The target is a YdhG-like domain-containing protein. Its site combines helices and a loop near the N-terminus with an aromatic-rich surface from further along the chain.

The target sequence: MTTKTNPKHEGFSADERAAMKEHAQELKKAARRNPRTAKADAEADVLAKIAGMPEPDRALAERIHEIVKASAPELTSKLWYGMPAYVKDGKIVCFFQNADKFKARYATLGFNDIANLDDGTMWPTAFALTKLTPADEKRIGELVKRAVS

The starting binder, a nanobody: EVQLVESGGGLVQPGGSLRLSCAASGFEIILLFMSWVRQAPGKGLEWIGRIEDPLQITYNPSLESLVTISRDNSKNTLYLQMNSLRAEDTATYYCARNRPLSFRPRSLDGLDVWGQGTTVTVSS

Every structure and binding outcome here is a computational estimate, and none has been measured. Numbering runs sequentially along each chain, without an antibody scheme, and edits always belong to the binder. Each step is compared with the parent sequence, the best design so far.

Are phenylalanine 27 to tyrosine and phenylalanine 33 to aspartate in CDR1, with proline 100 to histidine in CDR3, beneficial, detrimental or neutral? Strongly detrimental, by prediction. Binder Phe33 lay against target Trp80 and Tyr81, and Pro100 against target Phe12, Glu16 and Met20, while Phe27 had no stable partner. The variant cannot be placed reliably, perhaps because polar groups suit these largely greasy patches poorly.

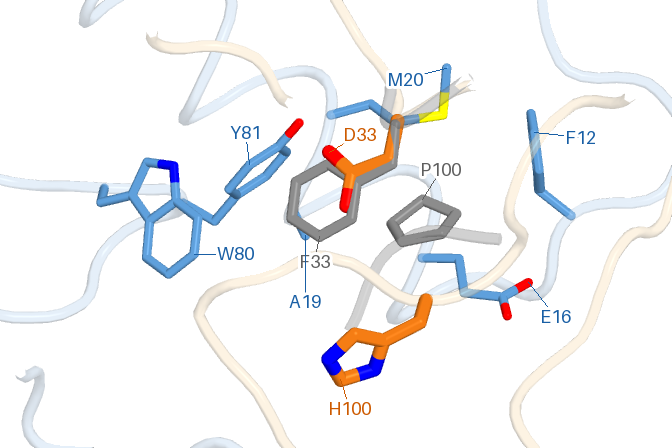
Proline 100 to histidine and phenylalanine 33 to aspartate are overlaid on the parent's pose, old side chains gray, new ones orange, and target residues including Phe12, Trp80 and Tyr81 blue. In every panel, a dashed line is a polar contact in that particular model; some don't hold up in repeat predictions, and the text doesn't count them.

Are glycine 26 to isoleucine and phenylalanine 27 to histidine, in CDR1, favourable or unfavourable for binding? Very unfavourable, as modelled. Neither original residue holds the target steadily, so contacts do not explain why no credible complex emerges.

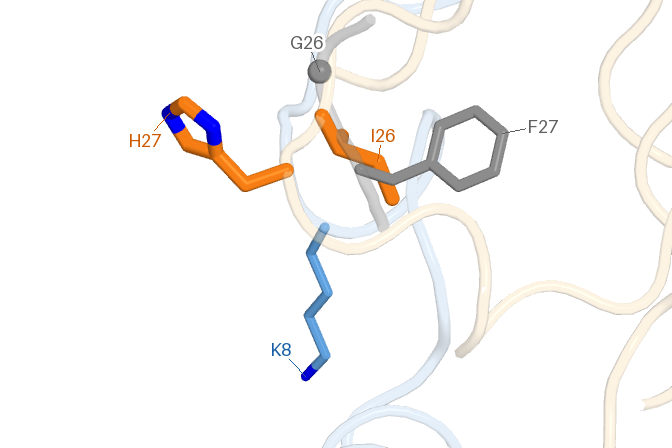
Glycine 26 to isoleucine and phenylalanine 27 to histidine appear beside target Lys8.

If we built leucine 55 to tryptophan in CDR2 with proline 100 to tyrosine, would it beat the parent sequence? Probably not; it is predicted to fall far short. Binder Leu55 only grazed target Gly90 and Lys91, but Pro100 fitted against target Phe12, Glu16 and Met20. The binding geometry becomes uncertain, possibly because the large rings lack room.

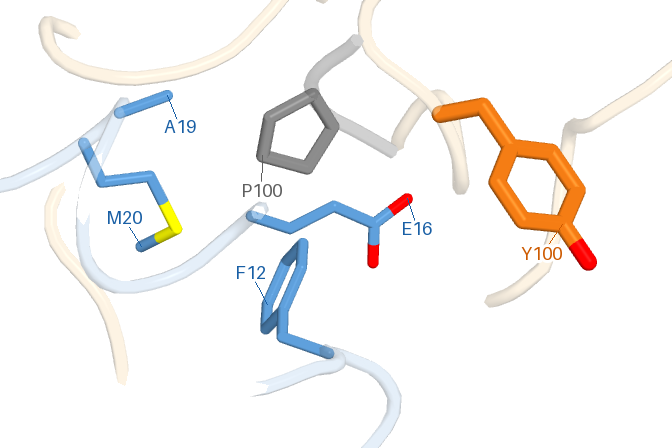
Proline 100 to tyrosine is shown with target Phe12, Glu16 and Met20.

Which label fits glycine 26 to phenylalanine, glutamine 56 to tryptophan and arginine 99 to methionine, one in each CDR? Severely detrimental, the prediction says. Binder Gly26 had no regular partner, but Gln56 and Arg99 hydrogen-bonded to the target backbone at Ile92 and Gly11 respectively. Arg99 also formed a salt bridge with target Glu16, which methionine cannot do. No dependable arrangement remains.

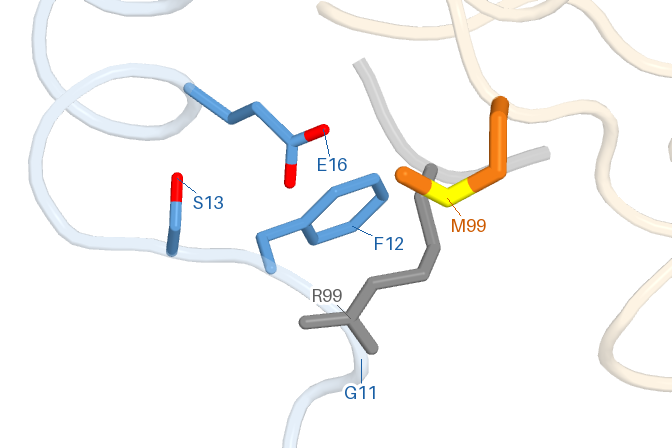
Arginine 99 to methionine appears with target Gly11, Phe12 and Glu16.

Do threonine 58 to lysine in CDR2 and aspartate 112 to asparagine in CDR3 favour binding? They are predicted to, and both carry forward. Binder Thr58 rested on target Asp113; Lys58 brushes that residue and target Asn112. The binder's own residue 112 extends its light contact from target Phe12 to Thr5, Asn6 and Gly11, and binder Leu32 gains a backbone hydrogen bond to target Tyr81. A more positive binder may suit the nearby acidic residues.

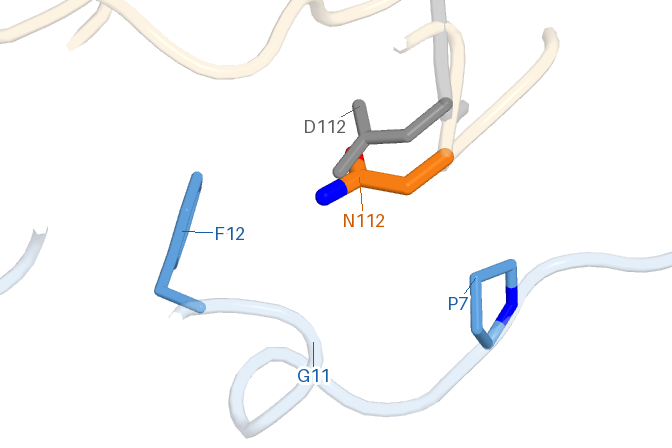
Aspartate 112 to asparagine is drawn beside target Pro7, Gly11 and Phe12.

Would a variant with aspartate 53 to glutamate and leucine 55 to phenylalanine in CDR2, plus leucine 101 to isoleucine in CDR3, outdo its parent? Probably not; expect much weaker binding. Binder Asp53 paired with target Lys78, Leu55 leaned on target Gly90 and Lys91, and Leu101 on target Tyr81, Met83 and Phe102. The variant finds no convincing fit despite similar chemistry, suggesting that shape matters.

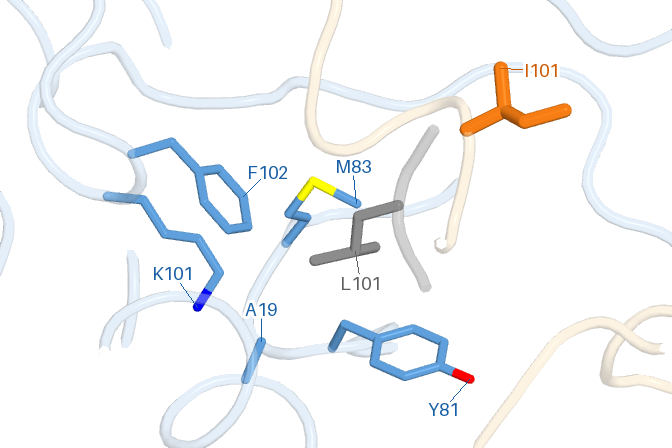
Leucine 101 to isoleucine sits among target Tyr81, Met83 and Phe102.

How should we classify leucine 32 to threonine in CDR1 with arginine 97 to lysine in CDR3? As highly detrimental, by computation. Both original residues pressed on target Phe12, and the variant has no trustworthy placement. Smaller threonine, and lysine without arginine's flat guanidinium group, may cover that ring less well.

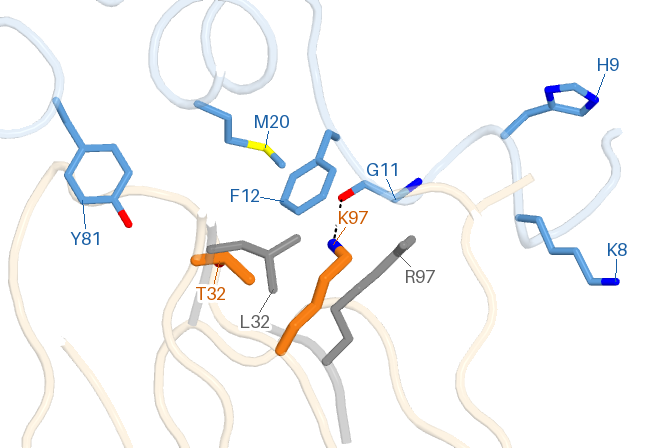
Arginine 97 to lysine and leucine 32 to threonine appear with target Phe12, Met20 and Tyr81.

Is lysine 58 to arginine with arginine 99 to glutamine favourable or unfavourable? Markedly unfavourable, as predicted binding goes. Binder Lys58 only skimmed target Asn112 and Asp113, whereas Arg99 lay against target Phe12 and Glu16. Removing the positive charge beside that glutamate may be why the complex becomes uncertain.

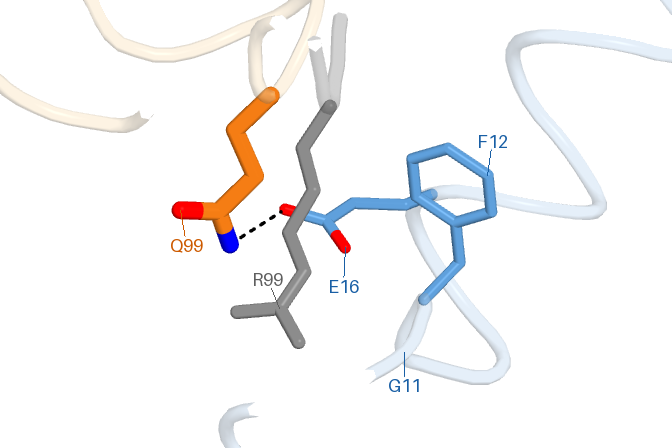
Arginine 99 to glutamine is shown near target Gly11, Phe12 and Glu16.

Suppose we made isoleucine 30 to glutamate in CDR1 and proline 100 to leucine: would that beat the parent sequence? Most likely yes, the prediction says, and both are kept. Binder Glu30 rests on target Leu27 as isoleucine did. Position 100 keeps target Tyr81 but trades Phe12 for Glu16, gaining both packing and a backbone hydrogen bond there. Leucine has the backbone NH that proline lacks, which may contribute.

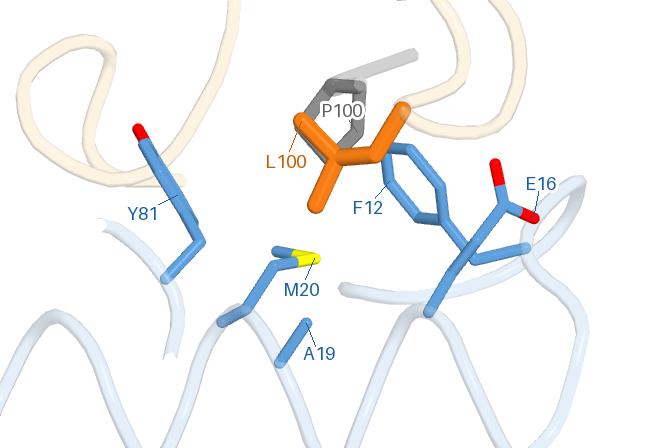
Proline 100 to leucine appears with target Phe12, Glu16 and Tyr81.

Are lysine 58 to aspartate, leucine 100 to proline and, also in CDR3, arginine 104 to serine beneficial, detrimental or neutral? Heavily detrimental, as modelled. Binder residue 58 loses its hydrogen bond to target Asn112 and its contact with Asp113, plausibly through charge repulsion. Proline packs against target Phe12, Glu16 and Met20 but forfeits the backbone bond. Position 104 has no lasting contact either way.

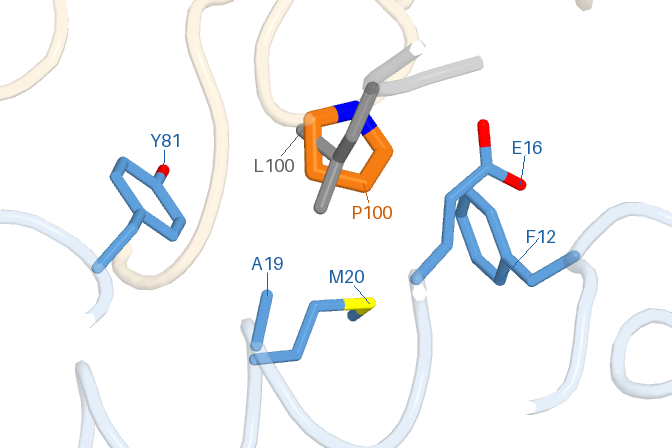
Leucine 100 to proline is drawn with target Phe12, Glu16 and Met20.

Do lysine 58 to threonine and asparagine 112 to aspartate help or hinder binding? They are predicted to hinder it greatly. Binder Thr58 still meets target Asp113 but lacks lysine's hydrogen bond to target Asn112. Binder residue 112 loses its bond to the backbone of target Gly11, probably because aspartate lacks asparagine's hydrogen-bond donor.

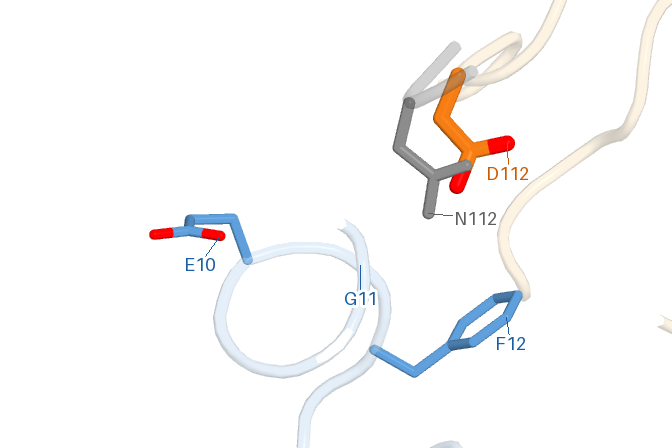
Asparagine 112 to aspartate sits beside target Glu10, Gly11 and Phe12.

Would leucine 55 to glutamate with arginine 104 to serine, once built, surpass the parent sequence? Probably not; it is computed to trail badly. Binder Leu55 sat against target Gly90 and Lys91, which glutamate hardly reaches despite the lysine's opposite charge. Position 104 stays unengaged. Nonpolar packing seems more useful at 55, although the shift toward negative charge could also matter.

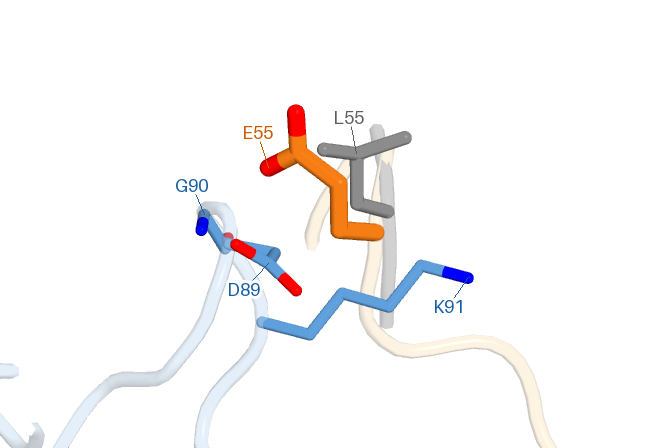
Leucine 55 to glutamate appears near target Asp89, Gly90 and Lys91.

What label belongs on leucine 32 to serine with the CDR3 edits leucine 101 to phenylalanine and arginine 106 to glutamate? Beneficial, by prediction, and all three carry forward. In this parent, binder Leu101 merely grazed target Glu16; phenylalanine nestles against target Trp80, Tyr81, Met83 and Phe102. Binder Ser32 gives up packing on target Phe12 and the backbone bond to Tyr81, while position 106 stays without a stable partner. A ring joining an aromatic cluster plausibly outweighs those losses.

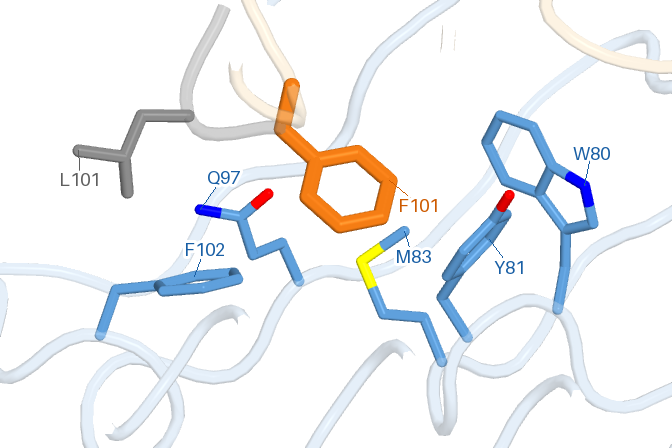
Leucine 101 to phenylalanine is shown among target Trp80, Tyr81, Met83 and Phe102, with the earlier binder overlaid on the variant's pose.

Are lysine 58 to serine, arginine 99 to asparagine and leucine 100 to proline favourable or unfavourable? Deeply unfavourable, as computed. The original residues supplied, respectively, a hydrogen bond to target Asn112, a salt bridge to target Glu16 and a backbone bond to that same glutamate. Removing these together may explain why no reliable complex results.

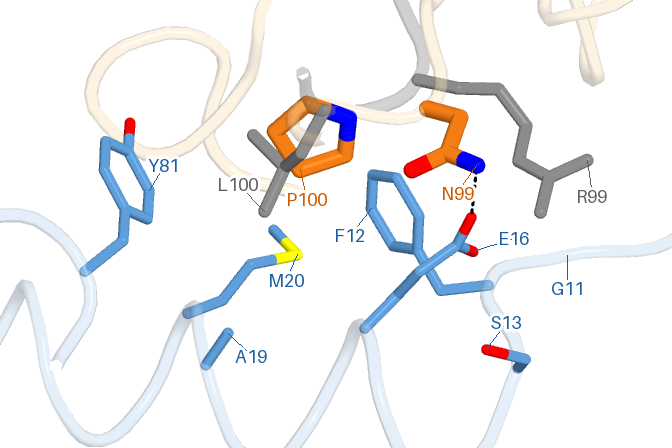
Leucine 100 to proline and arginine 99 to asparagine appear with target Phe12, Glu16 and Tyr81.

Could serine 32 to aspartate, arginine 99 to lysine and leucine 100 to aspartate beat the parent sequence? Probably not; predicted binding is far poorer. Binder Ser32 lightly touched target Phe12, Met20 and Tyr81, while Arg99 and Leu100 engaged target Glu16. The variant's placement is unresolved; two new carboxylates near nonpolar side chains and a glutamate may be costly.

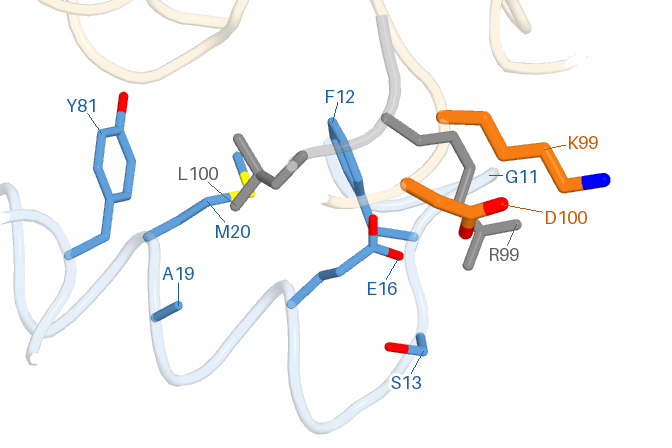
Arginine 99 to lysine and leucine 100 to aspartate are overlaid on the parent's pose near target Phe12, Glu16 and Tyr81.

Is phenylalanine 101 to leucine with leucine 111 to methionine, both in CDR3, beneficial, detrimental or neutral? Detrimental, in the prediction. Binder Leu101 retains target Phe102 but lets go of Trp80, Tyr81 and Met83, although binder Val2 gains contact with target Asn6. Position 111 has no steady partner before or after, so the missing ring is the likelier cause.

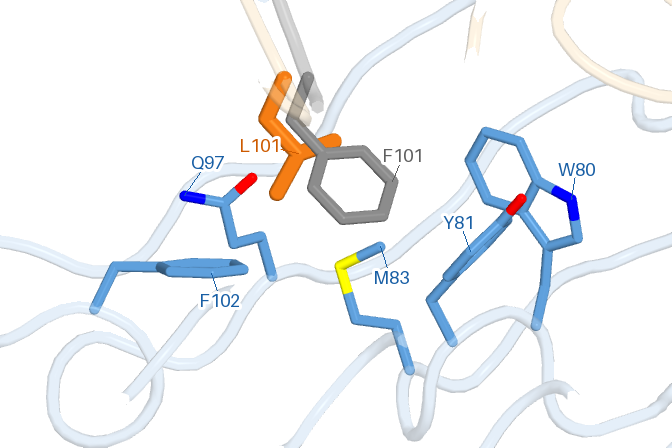
Phenylalanine 101 to leucine is drawn with target Trp80, Tyr81, Met83 and Phe102.

The best design overall therefore carries Glu30, Ser32, Lys58, Leu100, Phe101, Glu106 and Asn112. It is predicted to bind far better than the start, with moderate confidence in its modelled interface.

Its sequence: EVQLVESGGGLVQPGGSLRLSCAASGFEIELSFMSWVRQAPGKGLEWIGRIEDPLQIKYNPSLESLVTISRDNSKNTLYLQMNSLRAEDTATYYCARNRLFSFRPESLDGLNVWGQGTTVTVSS

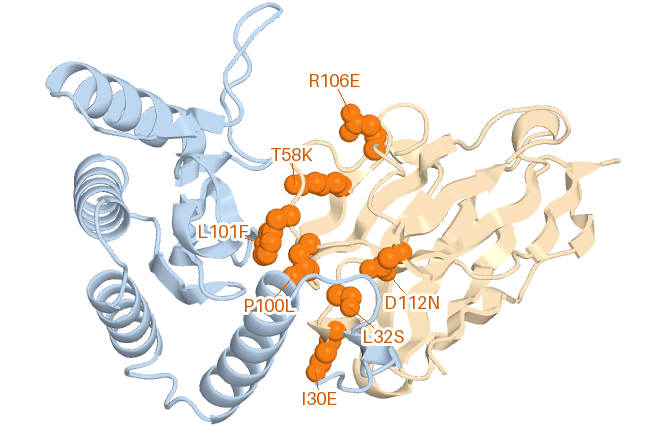
The whole final complex shows the target in pale blue and the binder in pale orange, with side chains that differ from the start as orange spheres.

So what does this target want? The predictions favour aromatic rings at binder positions 33 and 101 against target Trp80 and Tyr81, with binder Phe103 on target Phe95 and Thr108. Nonpolar packing continues with binder Leu31 on target His23 and Ala24, and binder Leu55 on target Gly90 and Lys91. Around target Glu16, they favour arginine at 99 for a salt bridge and leucine at 100 for packing and a backbone bond. Hydrogen-bonding side chains complete the interface: binder Gln56, Arg97 and Asn112 reach the target's backbone, and binder Lys58 reaches target Asn112.

Because edits always came in groups, each preference is an inference. With that caution, the predictions argue against acidic residues at binder positions 33, 55, 58, 100 and 112, against proline or an aromatic ring at 100, and against replacing Arg97, Arg99 or the Gly26 and Phe27 pair.